User: How can a nanobody grip a surface where aromatic and aliphatic side chains lie beside arginines and an aspartate? The target is a thioesterase family protein from Actinomycetes.

Target sequence: MGRWRLGLFTAEHHLAYYSELREGDSFSVHARVLDRSDKAVHMMTFLLDRERDRLSNTLEILLVHVDLEQRRATPLPRDIATALDGFLAMSAALGWDAPTCGAMRIRR

Starting nanobody: QVQLQESGGGLVQAGGSLRLSCAASGIIYGIDNAAWYRQTPGKQRERIAIIYFLGITDYVDSVKGRFTISRDDAKNTMYLQMNSLIPEDTAVYYCNLAEYRRRDDERFWGRGTQVTVSS

This is the structural model for those sequences.
């Protein structure tokens, strides 16, 4: 009897703060997928202060798909990989470079 | 005192391109965020593009894919590249920005530049 034990492991993250967000302020969160391999995803999220039109913070993350029983990286499910490719295309169409830290990349 | 100077407006045929510039003087702490607005007679001024700190941009649907906002922080200048212009883009274009100050919500406006797109 097999059981699926899959998880996403945060391999790296980088959080940068640019302006404070005050209690009660309106905000929005946006995400870009920057890269993926068969087993890993590189992405960034942005917290935008909607009261002042300011960037509050960015969170750059490297995630690895892991088989929790075998405790090793394992290929992303096909449907997830397909969805990530769609998000990659959306990210590429935005016309601005993600403000990455420069030290984080998927190791192949 | 922060002052904004728009330039690059004028008359252009449909399908053509223009590049608007917005030069800021009197900036002490740098530009935090900047935007372009446009207004036609009898209508409310609308924001059409914004560029946040670190270059993040957003646009209204009517200009996505045709207009590009950018900034040159060394020159304290913001730009709007306008491609594939149509007569409906005819308007006065205003630049607007906030200076990088932690607790200052003040925004500054340019005087506007006319863009006229002929069919």
């Amino acid at each position: 009897m097999g059981r699926w034990r899959l998880g996403l492991f945060t391999a790296e993250h980088h959080l940068a703060y640019y302006s404070e967000l005050r209690e009660g302020d309106s905000f929005s969160v946006h995400a870009r997928v920057l890269d993926r391999s068969d087993k890993a995803v590189h992405m960034m999220t942005f917290l935008l202060d909607r009261e002042r039109d300011r960037l509050s913070n960015t969170l750059e993350i490297l995630l690895v798909h892991v088989d929790l029983e075998q405790r090793r990286a394992t290929p992303l499910p096909r449907d997830i990989a397909t969805a990530l490719d769609g998000f990659l295309a959306m990210s590429a169409a935005l016309g601005w470079d993600a403000p990455t830290c420069g030290a984080m990349r998927i190791r192949r | 005192q922060v002052q904004l100077q728009e330039s690059g407006g004028g008359l252009v045929q449909a399908g053509g391109s223009l590049r608007l510039s917005c030069a800021a003087s009197g900036i002490i702490y740098g530009i935090d965020n900047a935007a372009w607005y446009r207004q036609t007679p009898g209508k409310q001024r609308e924001r059409i593009a914004i560029i946040y700190f670190l270059g993040i941009t957003d646009y209204v649907d009517s200009v996505k894919g045709r207009f590009t906002i950018s900034r040159d922080d060394a020159k304290n200048t913001m730009y709007l590249q306008m491609n594939s212009l149509i007569p409906e883009d005819t308007a006065v274009y205003y630049c607007n920005l906030a200076e990088y100050r932690r607790r200052d919500d003040e925004r500054f406006w340019g005087r506007g530049t006319q863009v006229t797109v002929s069919s």

Expert: It has to cover nonpolar surface while leaving nearby charges either paired or in water. All structures and binding effects here come from computation, not experiment. Numbering runs sequentially along each chain rather than following an antibody scheme, and changes are always in the binder. Each round is compared with the reference, the best design so far.

User: What does F53N do in CDR2?

Expert: Computed binding goes down. F53 rests against target Y18, and the small, polar asparagine probably covers that ring less well, though the variant has no reliable pose to confirm this.

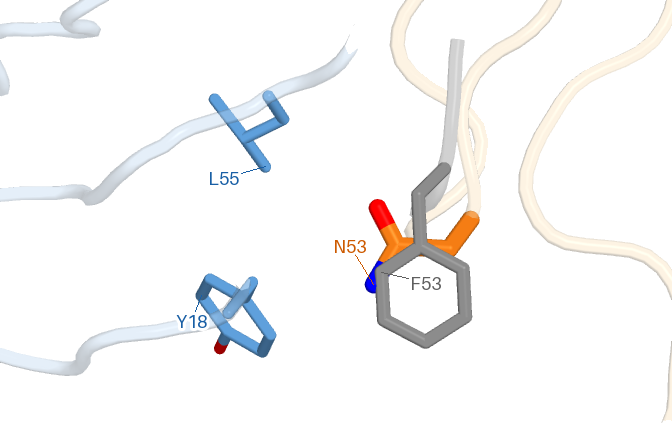
F53N near target Y18 and L55, with the old side chain gray, the new one orange and target residues blue. The close-ups each come from a single predicted structure, whose polar contacts are dashed; only those that persist from model to model count as bonds in the text.

User: And N33D+Y52I, in CDR1 and CDR2?

Expert: The pair is predicted to weaken binding greatly, leaving the pose uncertain. In the reference, N33 hydrogen-bonds to the backbone of target R52 and D53, while Y52 touches target L48, D53 and R54 and hydrogen-bonds to R50. Aspartate may repel D53, and isoleucine may not replace the ring's broad surface.

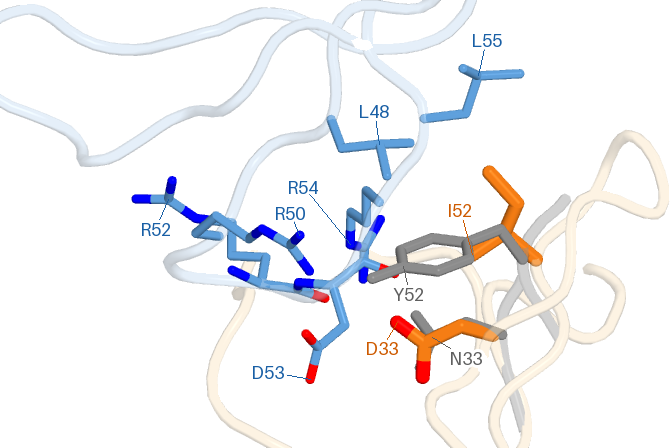
N33D+Y52I laid onto the reference pose, near target L48, R50, R52, D53 and R54.

User: What about Y52F+D58E, both in CDR2?

Expert: Computed binding goes up, and this becomes the reference. F52 gives up the hydrogen bond to target R50 but keeps the ring's packing. E58 forms a salt bridge with R50, whereas D58 has no steady partner. Glutamate's extra reach plausibly helps, though this round cannot separate the changes.

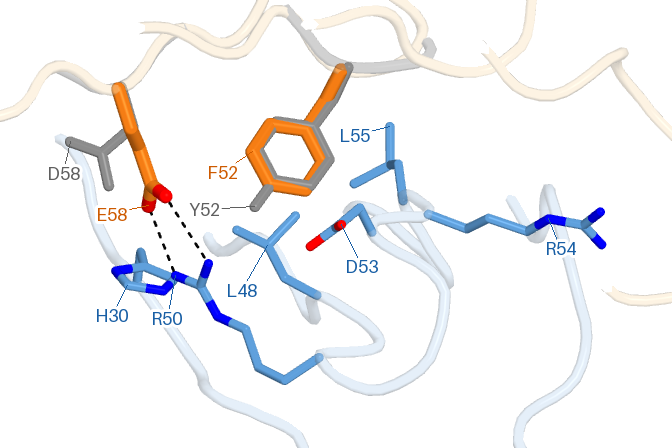
Y52F+D58E with target L48, R50, D53 and R54.

User: How does T57P fare in CDR2?

Expert: It is predicted to strengthen binding and is carried forward. Like threonine, proline lies against target W96, while binder N33 loses its hydrogen bond to the target R52 backbone. The contacts show no obvious gain; proline may stiffen the loop in a useful shape.

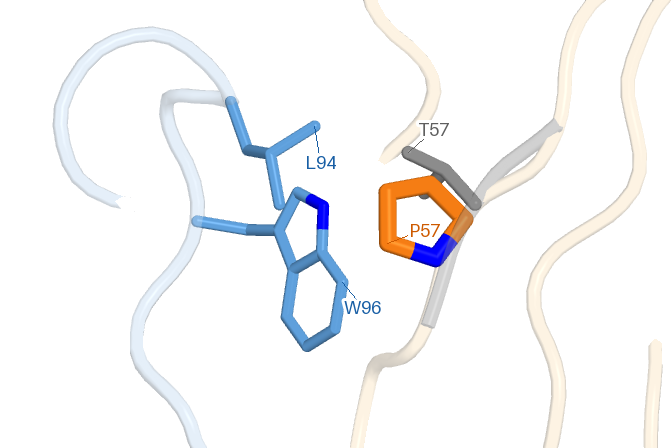
T57P beside target L94 and W96.

User: What happens with N33D+R107Y, in CDR1 and CDR3?

Expert: Computed binding goes down sharply, with no dependable pose. Binder R107 only grazes target R52 and D53, whereas N33 touches D53 and bonds to its backbone. Repulsion between aspartates would fit both rounds containing N33D, but neither isolates it.

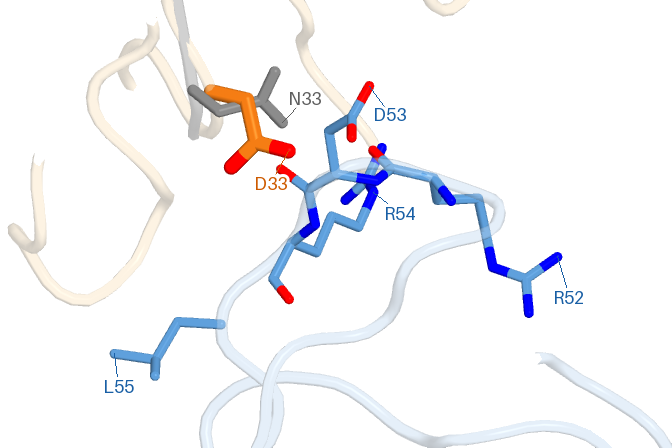
N33D laid onto the reference pose, near target R52, D53, R54 and L55.

User: And L54A in CDR2?

Expert: This is predicted to weaken binding greatly. L54 nestles against target Y18, L55 and P99. The variant cannot be placed reliably, but alanine is probably too short to span those residues.

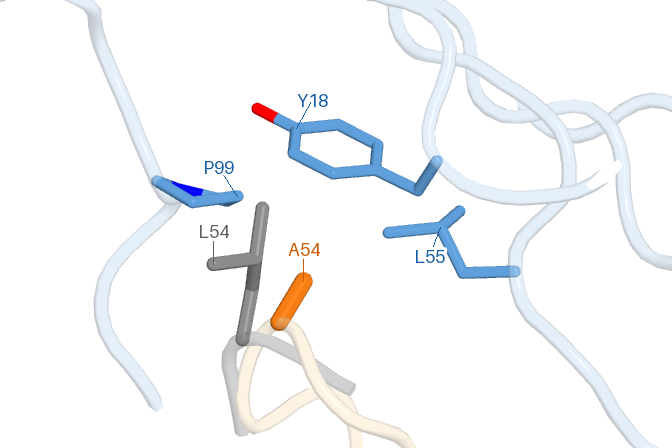
L54A laid onto the reference pose, with target Y18, L55 and P99.

User: What does I56L+E99R do, in CDR2 and CDR3?

Expert: Computed binding goes far down, and the pose is unresolved. I56 contacts target F46, L55 and W96, while E99 brushes target R54. Leucine shifts the branching against the nonpolar patch, and arginine could repel R54. This round alone cannot tell which matters.

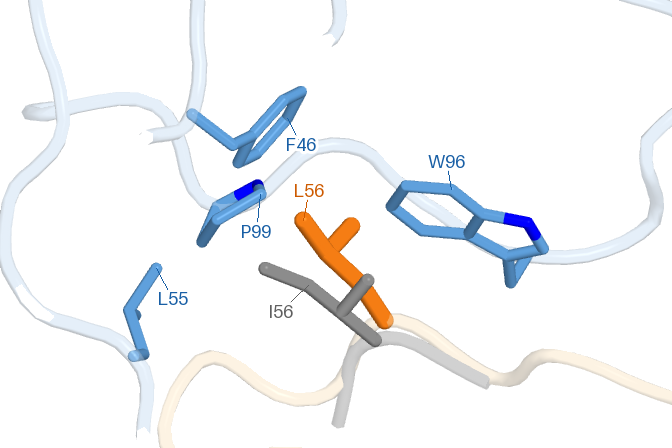
I56L laid onto the reference pose, with target F46, L55 and W96.

User: How about F52N+F53Y in CDR2?

Expert: They are predicted to weaken binding severely, with no trustworthy pose. F52 covers target L48, D53 and R54, and F53 meets target Y18 and L55. Losing the F52 ring is a plausible cause, although the added hydroxyl next door may contribute.

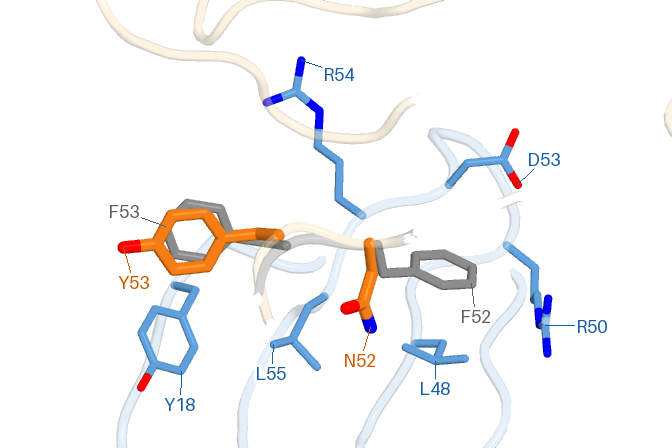
F52N+F53Y laid onto the reference pose, near target Y18, L48, D53, R54 and L55.

User: What about F53K+I56L+R103D, across CDR2 and CDR3?

Expert: Computed binding goes up, and all three enter the reference. K53 keeps contact with target L55 but not Y18. L56 trades target L55 for H30 while retaining F46 and W96. D103 only skims target R22, losing the backbone hydrogen bond that R103 makes, and binder R102 loses one to target R54.

No single change can take the credit, though removing positive charge near R22 may help. Since leucine is tolerated here, E99R becomes the likelier cause of the earlier drop.

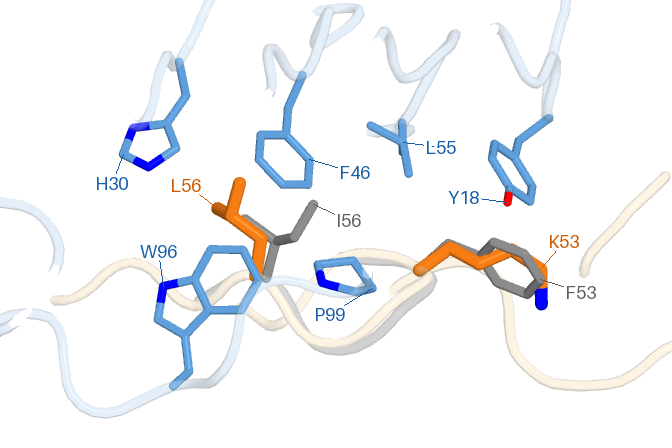
F53K+I56L with target Y18, H30, F46, L55 and W96.

User: And L54Q+L56M in CDR2?

Expert: The pair is predicted to strengthen binding and is kept. Q54 preserves leucine's contacts with target Y18, L55 and P99, suggesting, alongside L54A, that reach matters more than being wholly nonpolar. Flexible M56 adds target L48 to H30, F46 and W96, perhaps filling the patch better. Binder R102 regains its bond to target R54, while N33 and K53 lose packing against target D53 and L55, respectively. Either change could drive the gain.

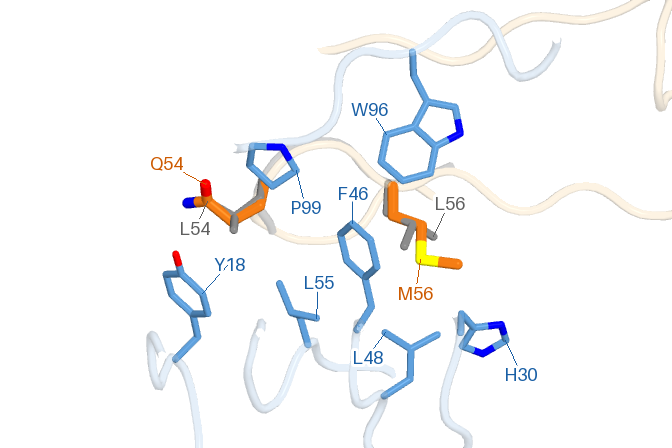
L54Q+L56M with target Y18, H30, F46, L48, L55, W96 and P99.

User: What does D32Y do in CDR1?

Expert: Computed binding goes down steeply. D32 lies against target R54 and forms a salt bridge with it. No reliable pose emerges for tyrosine, but its lack of negative charge, or its bulk, likely explains the loss.

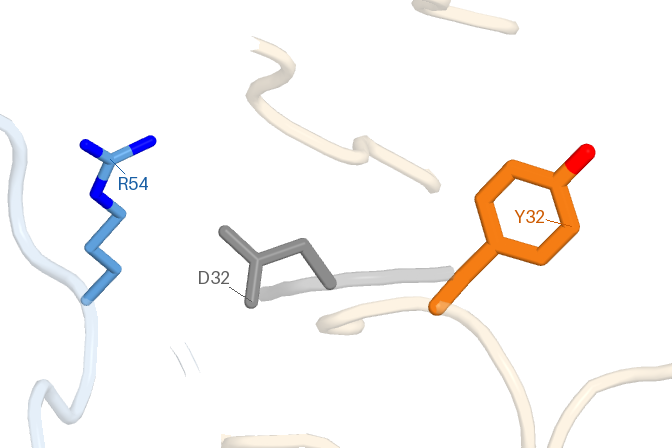
D32Y beside target R54.

User: How does I50L fare in CDR2?

Expert: It is predicted to weaken binding. Both isomers touch target D53. Binder N33 recovers contacts with target R52 and D53, while R102 loses its backbone bond to target R54. These mixed shifts do not clearly explain the result.

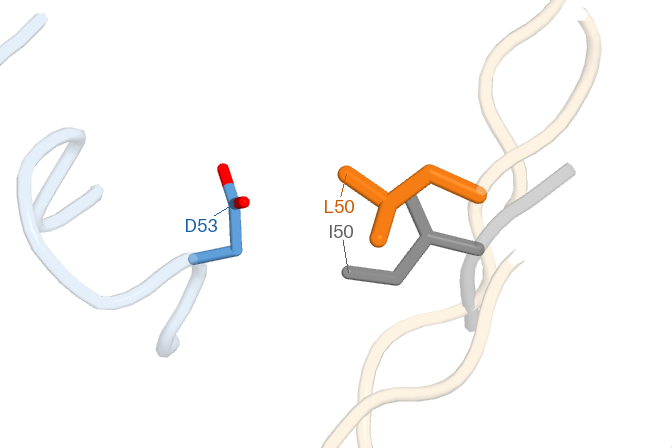
I50L beside target D53.

User: What about D32Y+F52Y+K53R, in CDR1 and CDR2?

Expert: Computed binding goes down greatly, without a credible pose. The changes remove the salt bridge to target R54, add a hydroxyl to the ring over target L48, D53 and R54, and enlarge the side chain now touching target Y18. D32Y may suffice, given its effect alone.

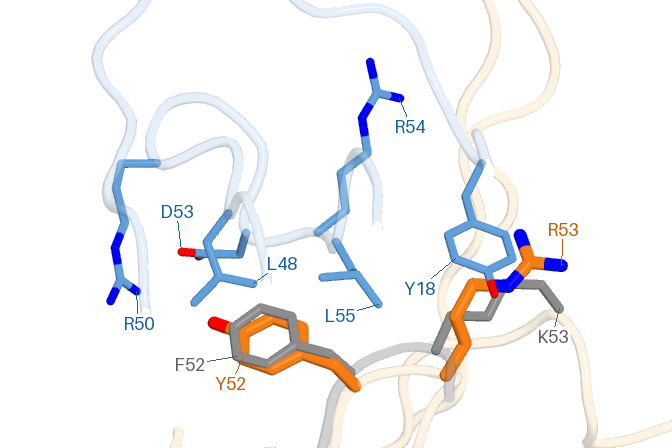
F52Y+K53R near target Y18, L48, D53 and R54.

User: And Y100F in CDR3?

Expert: Computed binding is essentially unchanged, so the reference keeps Y100. Tyrosine hardly reaches target Y18, whereas phenylalanine settles against it, and binder K53 regains target L55. The added contact brings no clear predicted benefit.

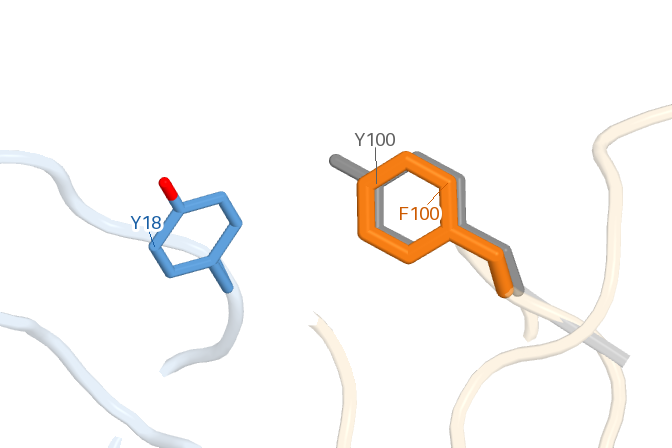
Y100F beside target Y18.

User: What happens with E58D+R107K, in CDR2 and CDR3?

Expert: Computed binding goes down. D58 still pairs with target R50, and K107 loses arginine's faint contact with target R52. Around target R54, binder D32 packing and the R102 backbone bond give way to contacts from R101, D103 and D105. The shorter acid may reach R50 less comfortably, but the cause is unclear.

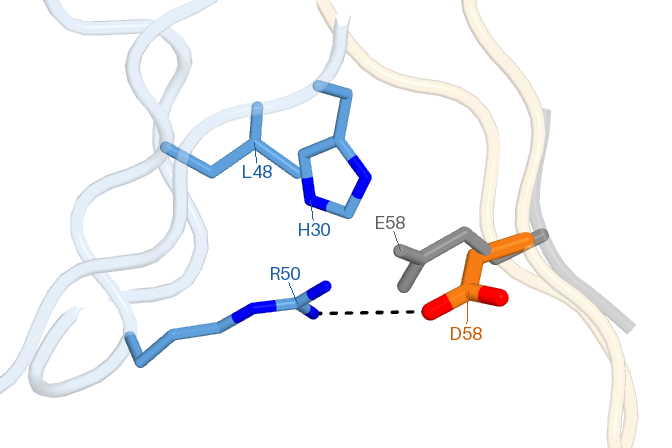
E58D with target H30, L48 and R50.

User: How about P57L+R102W, in CDR2 and CDR3?

Expert: Together they are predicted to weaken binding greatly. L57 still meets target W96. W102 exchanges arginine's backbone bond to target R54 for packing against target Y17, Y18 and S19 and a backbone bond with E20. Binder Y100 and R101 gain hydrogen bonds, while K53 leaves Y18. The contacts do not explain so large a drop; lost proline rigidity or a costly CDR3 rearrangement might.

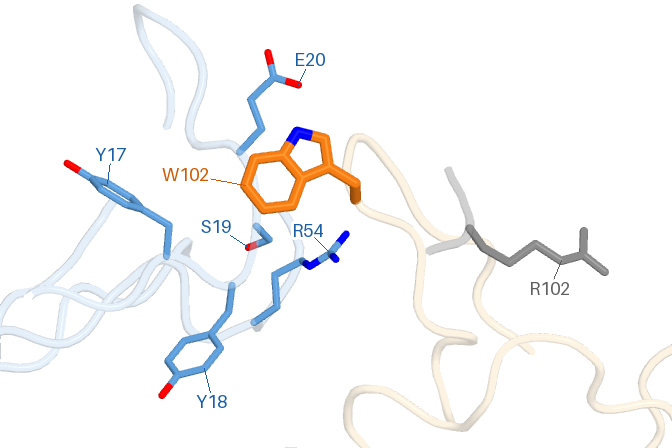
R102W with the old binder laid onto the new pose, near target Y17, Y18, S19, E20 and R54.

User: Which design is best overall?

Expert: It is the reference reached with L54Q+L56M, differing from the start by Y52F+F53K+L54Q+I56M+T57P+D58E+R103D. Its computed binding is far stronger, and its interface is confidently predicted.

Final nanobody: QVQLQESGGGLVQAGGSLRLSCAASGIIYGIDNAAWYRQTPGKQRERIAIIFKQGMPEYVDSVKGRFTISRDDAKNTMYLQMNSLIPEDTAVYYCNLAEYRRDDDERFWGRGTQVTVSS

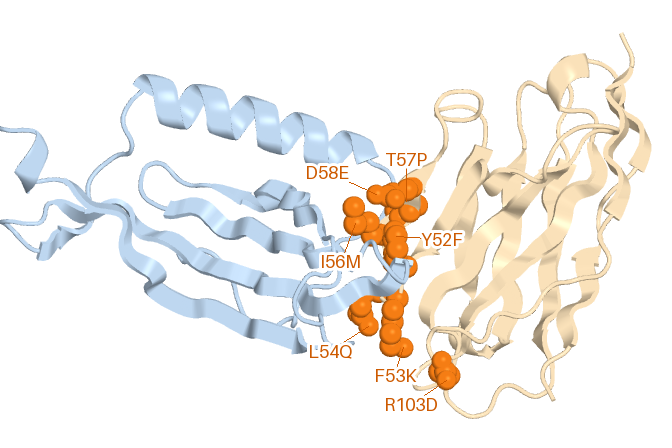
The final complex, with the target pale blue, the binder pale orange and side chains that differ from the start as orange spheres.

User: What does this target want from a binder?

Expert: The predictions favor CDR2 packing bordered by paired charges. The packing comes from an aromatic ring at binder position 52 over target L48, D53 and R54, a side chain at 54 long enough to span Y18, L55 and P99, a flexible nonpolar one at 56 against H30, F46, L48 and W96, and proline at 57 beside W96. Isoleucine is preferred to leucine at 50, and 53 accommodates phenylalanine or lysine.

For polar partners, they favor binder D32 facing target R54, E58 facing target R50, and neutral N33 at the target D53 backbone. They argue against shrinking binder positions 52 to 54, putting tyrosine at 32, or adding like charges near target D53 and R54, although several of these preferences rest on combined changes. Extra CDR3 contacts do not by themselves mean stronger predicted binding.